Side-chain preferences of an antibody Fv modelled against a bacterial DUF4258 protein

The surface that the binder covers on this bacterial DUF4258 domain-containing protein is made of several strands, the loops around them and a little helix. It mixes exposed hydrophobic side chains with arginines and aspartates. The binder is an antibody Fv, and its VH and VL chains are each numbered sequentially, without an antibody numbering scheme. Every structure described here is a model, and every effect on binding comes from computation rather than experiment.

Target sequence: MGSPEYVLTQHAREVLEKRGIPLEWIERALAFPETVEKDRVDPSLEHRLVRIPERGKVLRVVVNPKPHPMRVVTVFLDQRVVL

Starting design: VH: QVQLVQSGAEVKKPGSSVKVSCKASGGTLSKYRISWVRQAPGQGLEWMGWIIASHGSTNYAQKFQGRVIITADESSNTAYMELNSLKSEDTAVYYCAKAEVEYDDSGYPLSGPALDIWGQGTMVTVSS VL: DIVLTQTPLSLPVSLGDQASISCRSSQSLDDEDGDTGLHWYLQKPGQSPKLLIYKASNRASGVPDRFSGSGSGTDFTLKISRVEAEDLGVYFCSQNVGLARYTFGAGTKLELK

This is the structural model for those sequences.
């Protein structure tokens, strides 16, 4: 069984490249999030969080889970969060 | 320069539907929050809803929930607002307006700035 | 929903007067990034609204410096230092704080005496 189906928005593709985030980390967050939060601005979005042991940091994936495939809006390593 | 150009005026009967278009030029519509705002004759501004096509998300004012459908077509760079079950009270000028989709320094989505570019408006008259 | 109350609803002036328009919000409009989510628009007769002031005090591109905005929290003011004929029309405050819903004040008609 593979990862959940998803697509990246143009913004998400740009920041993923700029921030050096492998797709593997996004796929971990989409499949096995440790925490899920609602977005405060767009109620269609949720934030899926996973620890990235390789960097000692938390990845935050902002996604709209309703469309099929799911739509990843942005991603970043969140310095403000410890899981 | 970004411009929003709307479809022409319409005269409709009560109970019918109207679909107003809003075409962007000089920018990529899917990257904007496109809001629809109407103004009945001699009245103020009333927000109806928005779409953020890149997010795949919409949000509607409670008053219009169930009657309004806001969509976007990336291939034509055009947003649409459809209002169903028209009543005489729906007689108004309908505007589309945009704001940029923004993110804070950490990367979190923001609500975005004010509505900086407005379409020319579309008069919809609902006559019995 | 957040209610915006504008006063006055009609503001008769002579050219060259200073004008002041108030907008009061039912809830704080300070947003999560420390800015204020209150904006001002002018609608001239027969035209679409145009952005004047964003985030309480920032003039939009091309807006003359005789327009200024101030306030925070729930109380906001738009001032015109010397009214010109091109300034006549209806002024709206608006907000987009909270769940990204826009609401508008009822408008203030700036008109000649």
């Amino acid at each position: 069984m593979g990862s959940p189906e998803y697509v990246l928005t143009q913004h998400a593709r740009e920041v993923l490249e700029k921030r050096g985030i492998p797709l593997e980390w996004i796929e971990r967050a989409l499949a096995f999030p440790e925490t899920v939060e609602k977005d405060r601005v767009d109620p269609s979005l949720e934030h899926r969080l996973v620890r990235i042991p390789e960097r000692g940091k938390v990845l935050r994936v902002v996604v709209n889970p309703k469309p099929h495939p799911m739509r990843v809006v942005t991603v970043f390593l969140d310095q403000r969060v410890v899981l | 320069q970004v411009q929003l150009v709307q479809s022409g005026a319409e005269v409709k009967k009560p109970g019918s539907s109207v679909k107003v278009s809003c075409k962007a030029s000089g920018g990529t519509l899917s990257k904007y929050r496109i809001s629809w705002v109407r103004q009945a004759p001699g009245q103020g501004l009333e927000w109806m809803g928005w779409i953020i096509a890149s997010h795949g998300s919409t949000n509607y004012a409670q008053k219009f929930q169930g009657r309004v459908i806001i969509t976007a077509d990336e291939s034509s760079n055009t947003a649409y607002m459809e209002l169903n079950s028209l009543k005489s009270e729906d007689t108004a000028v309908y505007y589309c307006a945009k704001a940029e989709v923004e993110y804070d320094d950490s990367g979190y989505p923001l609500s975005g700035p004010a509505l900086d570019i407005w379409g020319q408006g579309t008069m919809v008259t609902v006559s019995s | 929903d957040i209610v915006l109350t504008q006063t006055p609803l009609s503001l008769p002036v002579s050219l060259g007067d200073q004008a002041s328009i108030s907008c009061r919000s039912s809830q704080s409009l300070d947003d999560e990034d420390g800015d204020t989510g209150l904006h001002w628009y002018l609608q001239k007769p027969g035209q679409s609204p145009k952005l004047l002031i964003y985030k309480a005090s920032n003039r939009a591109s091309g807006v003359p410096d005789r327009f200024s905005g101030s306030g925070s929290g729930t109380d906001f003011t738009l001032k015109i230092s010397r009214v010109e004929a091109e300034d006549l029309g209806v002024y709206f405050c608006s907000q987009n704080v909270g769940l990204a819903r826009y609401t508008f004040g009822a408008g203030t008609k700036l008109e000649l005496k």

Binder residues carry the label VH or VL, and unlabelled residues belong to the target. In the starting model, CDR-H2 makes backbone hydrogen bonds to Asn64 and Arg71, while VH His55 and VH Ser57 hydrogen-bond to Asp42. From CDR-H3, VH Tyr103 rests on His11, Val73 and Thr74, and VH Tyr108 lies among His47, Arg60, Phe76, Asp78 and Arg80. Each trial applies one or more swaps to the template, the best design so far, and is judged against it.

In the first trial, VH Y108G/P109S renders the binder far less potent at binding the target, by prediction. Besides its broad packing, VH Tyr108 hydrogen-bonds to Arg60 and Asp78, whereas VH Pro109 only grazes Asp39, Val41 and Val62. The variant cannot be placed reliably on the target. Loss of the ring is the obvious suspect, but introducing glycine and removing proline could also loosen the loop, and the two swaps are not separated.

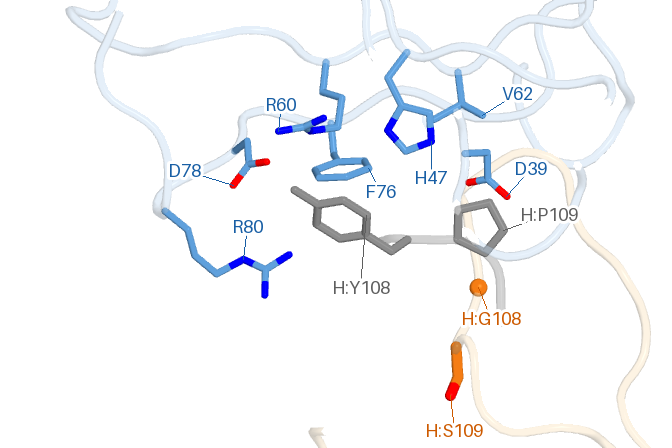
VH Y108G/P109S laid onto the template's pose near target Arg60, Phe76 and Asp78, with old side chains in gray, new ones in orange and target residues in blue. Only one of the repeated predictions is pictured each time, with dashes for its possible hydrogen bonds; the description keeps to bonds found in a majority of the models.

VH W50N/S57E is likely a major setback for binding. In the template, VH Trp50 brushes Asp42 and VH Ser57 hydrogen-bonds to it, but the variant has no dependable bound model. Glutamate would bring a negative charge toward that aspartate, a plausible source of repulsion, although removal of the large tryptophan may contribute too.

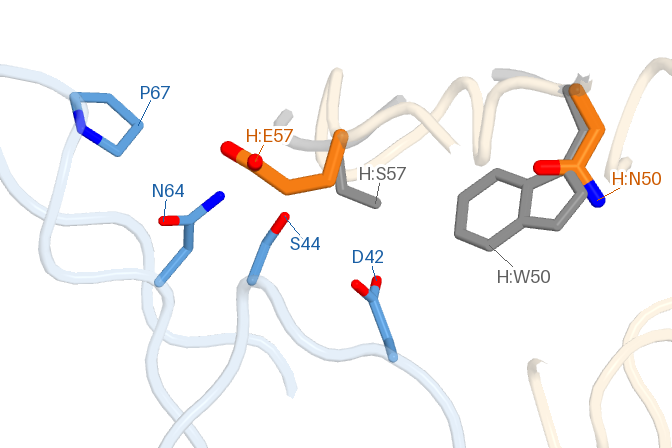
VH W50N/S57E laid onto the template's pose, with target Asp42, Ser44 and Asn64.

With VL E32K, predicted affinity improves over the template. VL Glu32, in CDR-L1, has only marginal contact with Arg40, and the lysine puts a positive charge close to that same arginine. Such a pairing would ordinarily be unfavorable, so the contacts do not explain the gain. The variant becomes the template.

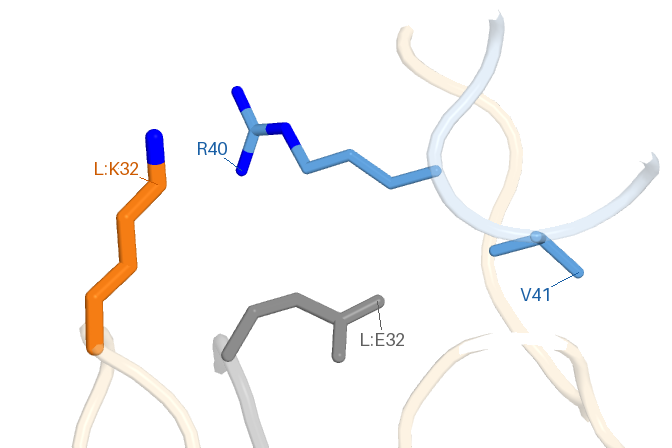
VL E32K beside target Arg40 and Val41.

VH R33V with VL N96T is predicted to make the binder much less potent. VH Arg33, in CDR-H1, just reaches Val41 and the valine does not, while VL position 96 has no stable contact with either side chain. Elsewhere, VH Glu74 gains a salt bridge to Arg71 and VH Ser106 packs against Phe76. However, VH Tyr103 comes off Thr74, VH Tyr108 loses its hydrogen bond to Asp78, and VH Ser106 loses one that it makes to Arg80 in this template. The pattern suggests an indirect disturbance of CDR-H3.

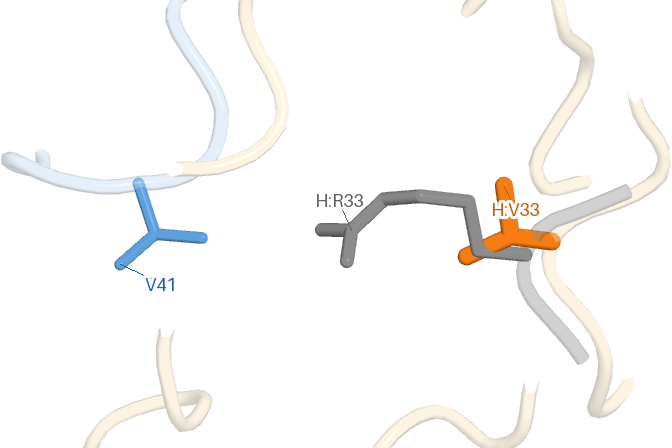
VH R33V and target Val41.

VH G112W is likely a setback. The glycine, in CDR-H3, makes no lasting contact with the target, and the tryptophan achieves only a glancing one with Arg40. The bond from VH Ser106 to Arg80 also disappears. The added bulk buys almost no packing and may hinder a loop shape that glycine permits.

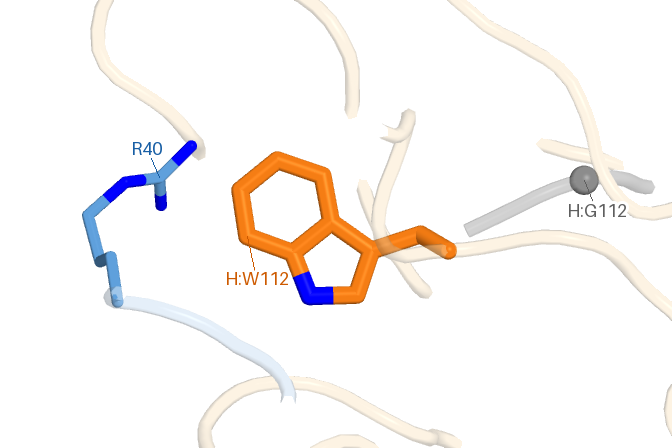
VH G112W near target Arg40, with the template laid onto the variant's pose.

For VH I52M/Y108I, computed affinity falls far below that of the template. VH Ile52 lies at the fringe of Asp42, while VH Tyr108 is well engaged, and without them no convincing complex emerges. Isoleucine is hydrophobic, but it has neither a flat ring to lay against Arg60 and Phe76 nor a hydroxyl for hydrogen bonding. Both replacements of this tyrosine thus accompany a large loss, though each comes with a second swap.

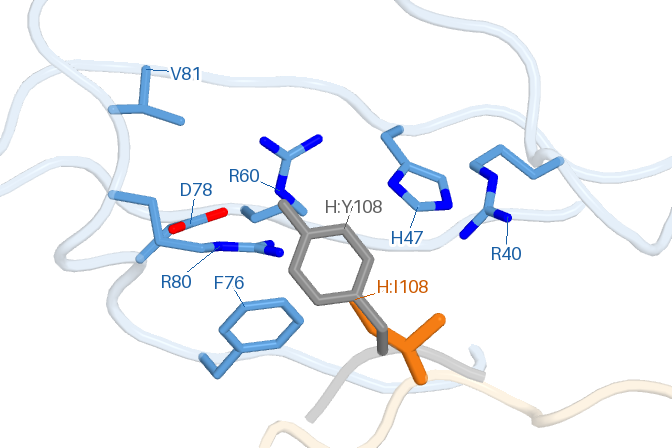
VH Y108I among target His47, Arg60, Phe76, Asp78 and Arg80.

VH S111I with VL K32R leaves the binder about as potent as before in the prediction. VH Ile111 skims Val41 just as the serine does, and VL Arg32 keeps a positive charge near Arg40. VL Asp33 gains a salt bridge to Arg40, while VH Ser106 loses its bond to Arg80. These changes may offset one another, or each may matter little. The template is retained.

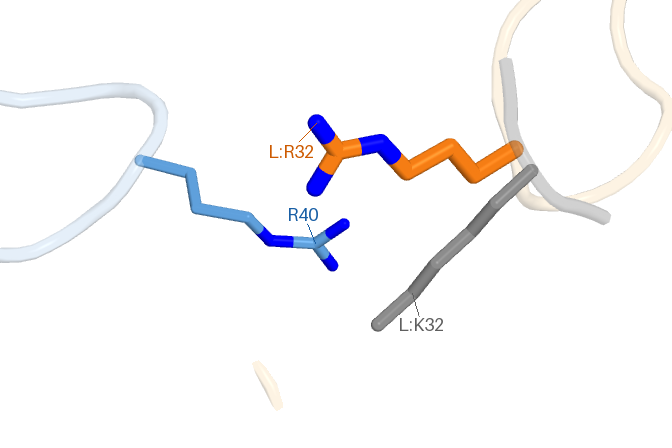
VL K32R next to target Arg40.

VL D33Y/L99Y is expected to be a severe setback. VL Leu99, in CDR-L3, packs against Val41, whereas the tyrosine only brushes Val41 and Arg40. VL position 33 has no persistent contact before or after. VL Ala100 now packs on Val41, and the bond from VH Ser106 to Arg80 is lost. Leucine may fit this small hydrophobic spot better than a rigid ring does, but the removal of the aspartate could share the blame.

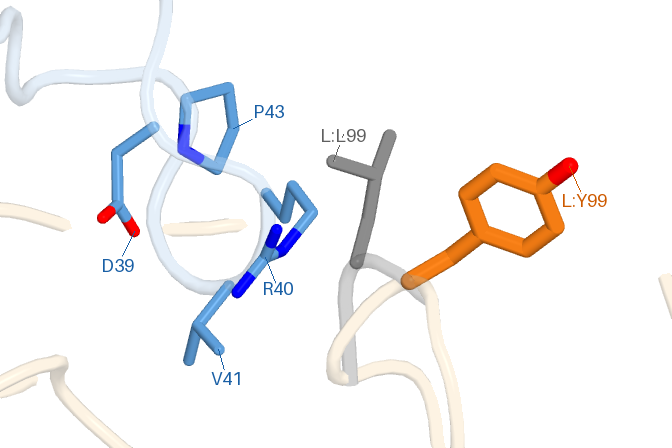
VL L99Y beside target Asp39, Arg40, Val41 and Pro43.

Under VH H55Y, modelled affinity is diminished. The tyrosine preserves the histidine's backbone hydrogen bond to Asn64 and its packing on Val73, and it also reaches Leu45. VH Asp105 gains a backbone hydrogen bond with Arg19, but VH Tyr103 loses its packing on Val73 and Thr74. Since VH positions 55 and 103 share Val73, the larger ring probably crowds its neighbor, so that a local gain costs more valuable contacts nearby.

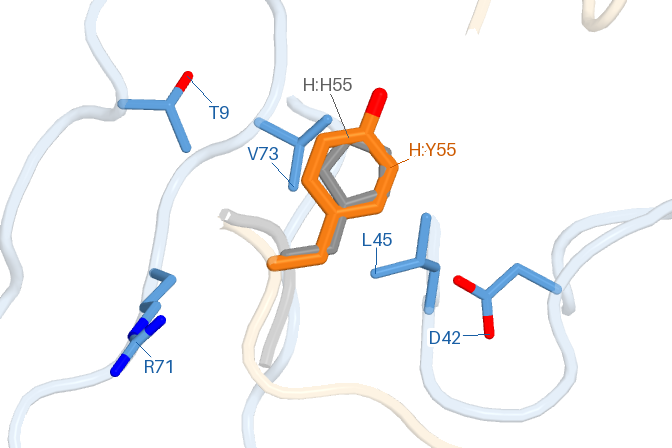
VH H55Y with target Asp42, Leu45, Arg71 and Val73.

VH S106R with VL A100G yields a binder predicted to be less potent. The serine's hydrogen bond to Arg80 gives way to an arginine that packs against Arg80 and brings like charges together. VL position 100 stays in slight contact with Val41, VH Ser111 gains packing there, and VH Tyr108 no longer packs on Asp78. Repulsion and disturbance of the tyrosine are reasonable explanations, though neither swap is examined alone.

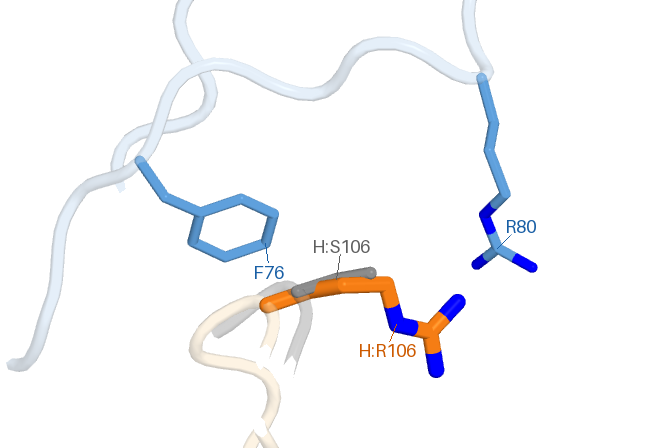
VH S106R near target Phe76 and Arg80.

VH R33I is likely a large setback. The arginine's faint contact with Val41 vanishes, as does the bond from VH Ser106 to Arg80. That bond is also lost in a variant that holds level with the template, so the contacts hardly account for the size of the effect. This single swap does show that the position matters in the model. Because valine also accompanies a large loss, the arginine may support the binder's own loops or complement the nearby acidic residues of the target.

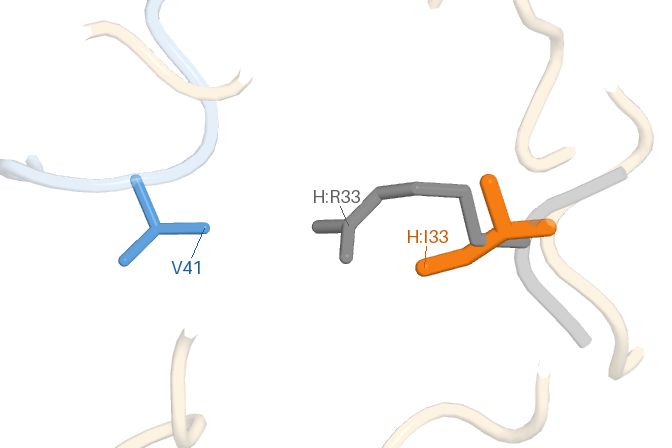
VH R33I and target Val41.

With VH Y103L, predicted affinity drops steeply. The tyrosine spans His11, Val73 and Thr74, linking a helix of the target to a strand, and with leucine the binder finds no trustworthy position. As this is the only swap, the loss can be assigned to it. Hydrophobicity alone appears insufficient, and the patch probably needs the reach and flat face of the ring.

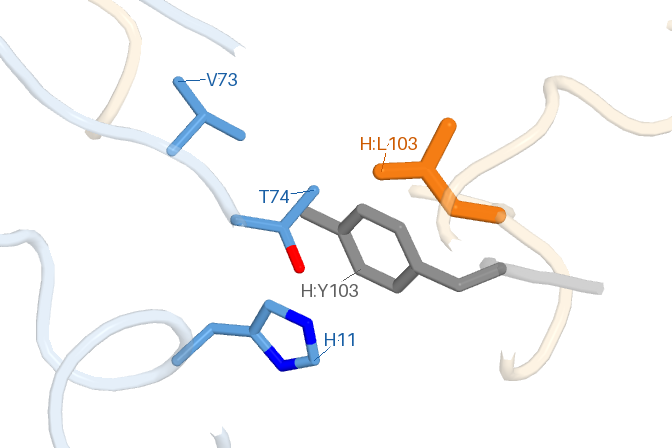
VH Y103L facing target His11, Val73 and Thr74.

VH T58I with VL K32E makes the binder more potent, according to the model. The restored glutamate now forms a salt bridge with Arg40 in place of the like-charge pairing, while VH position 58 only grazes Ser44 as either threonine or isoleucine. The salt bridge is an appealing explanation, yet the opposite swap was also favorable earlier, when the glutamate made no such bridge. The isoleucine may therefore contribute, perhaps by subtly shifting how the Fv sits. Both swaps pass into the template.

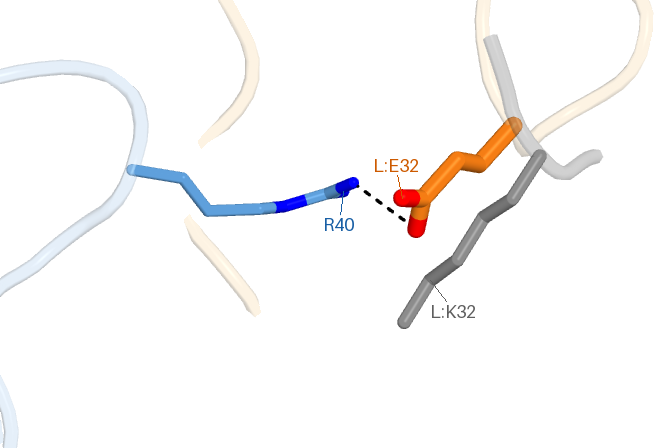
VL K32E next to target Arg40.

VH Y103T with VL L99K is likely a major setback. In the template, the tyrosine covers His11, Val73 and Thr74 and the leucine rests on Val41, but the variant yields no reliable complex. Threonine lacks the ring, as leucine does at that position, and lysine would place a charge on a hydrophobic spot beside Arg40. Either swap could be responsible.

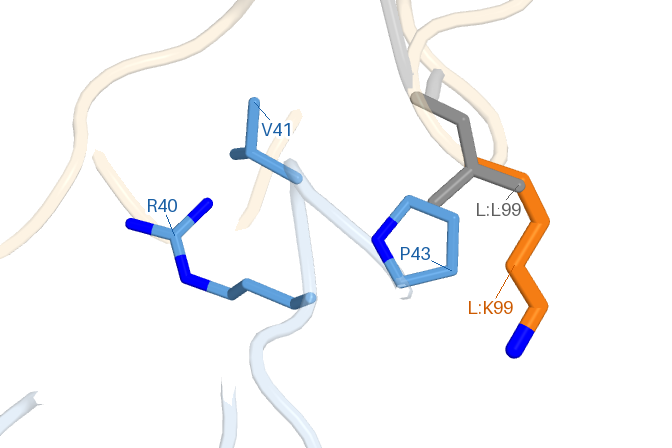
VL L99K with target Arg40, Val41 and Pro43.

With VH G56A, computed affinity rises above that of the template. Alanine keeps the glycine's backbone hydrogen bond to Asn64 and adds packing against Pro67. Its methyl group seems to fill a small space beside the proline ring without displacing the backbone, and it may also stiffen CDR-H2. This swap is carried forward.

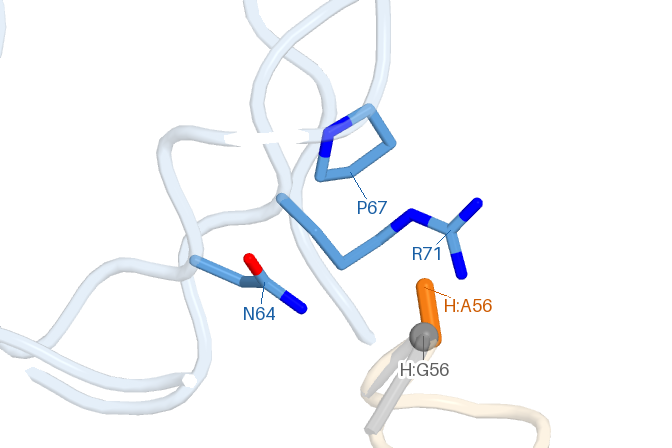
VH G56A with target Asn64, Pro67 and Arg71.

VH S57G renders the binder far less potent in the prediction. The serine's hydrogen bond to Asp42 is lost, and glycine merely skirts Ser44 and Asn64. A new hydrogen bond between the backbones of VL Ala100 and Val41 does not compensate. Together with the earlier glutamate variant, this suggests that Asp42 needs a small hydrogen-bond donor here.

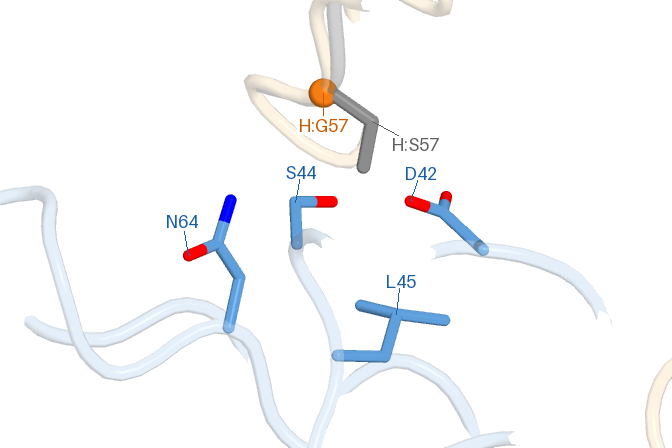
VH S57G near target Asp42, Ser44 and Asn64.

VH S54Y with VL L99M is likely a severe setback. The backbone hydrogen bond from VH position 54 to Arg71 survives, but the new ring adds no contact. VL Leu99 packs on both Val41 and Pro43 in this template, whereas methionine keeps only Pro43. All three replacements of the leucine accompany large losses, which hints that its branched shape suits Val41, although none is made alone.

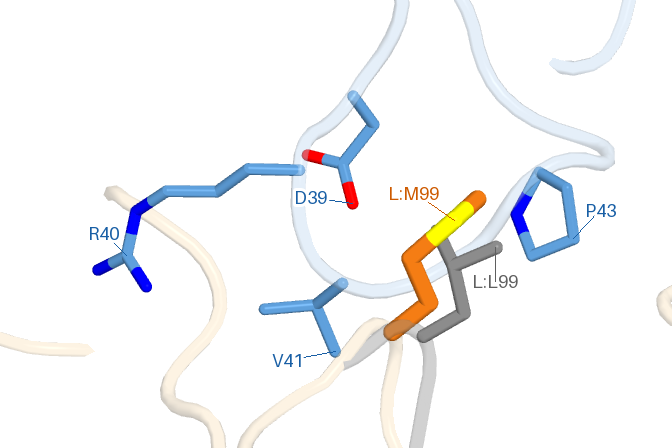
VL L99M beside target Val41 and Pro43.

The best design overall is the template that emerges from the VH G56A trial. It differs from the start only by VH G56A/T58I, since VL position 32 has returned to glutamate. It is predicted to bind far better than the starting design, and its interface is modelled with confidence.

Final design: VH: QVQLVQSGAEVKKPGSSVKVSCKASGGTLSKYRISWVRQAPGQGLEWMGWIIASHASINYAQKFQGRVIITADESSNTAYMELNSLKSEDTAVYYCAKAEVEYDDSGYPLSGPALDIWGQGTMVTVSS VL: DIVLTQTPLSLPVSLGDQASISCRSSQSLDDEDGDTGLHWYLQKPGQSPKLLIYKASNRASGVPDRFSGSGSGTDFTLKISRVEAEDLGVYFCSQNVGLARYTFGAGTKLELK

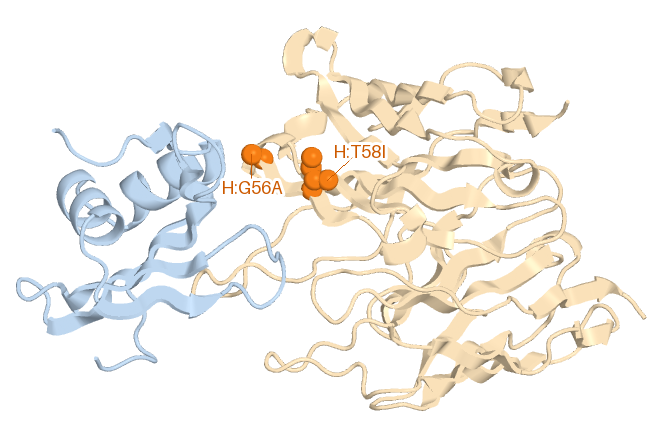
The whole final complex, with the target in pale blue, the binder in pale orange and the side chains that differ from the start as orange spheres.

On this target, the predictions favor an interface carried by two CDR-H3 tyrosines, VH Tyr103 across His11, Val73 and Thr74, and VH Tyr108 packed among His47, Arg60, Phe76, Asp78 and Arg80. In CDR-H2 they favor backbone bonds to Asn64 and Arg71, histidine at VH 55, alanine at VH 56 against Pro67, and serine at VH 57 to bond with Asp42. They also favor keeping VL Leu99 on Val41 and Pro43, and VH Arg33 despite its scant contact. Glutamate at VL 32 can pair with Arg40 in a design with VH Ile58, but that position shows no consistent charge preference. The models argue against nonaromatic replacements for the tyrosines and against large rings at VH 55 or VH 112. Less certainly, because these swaps come in pairs, they discourage a ring at VH 54, an acid facing Asp42 and an arginine facing Arg80.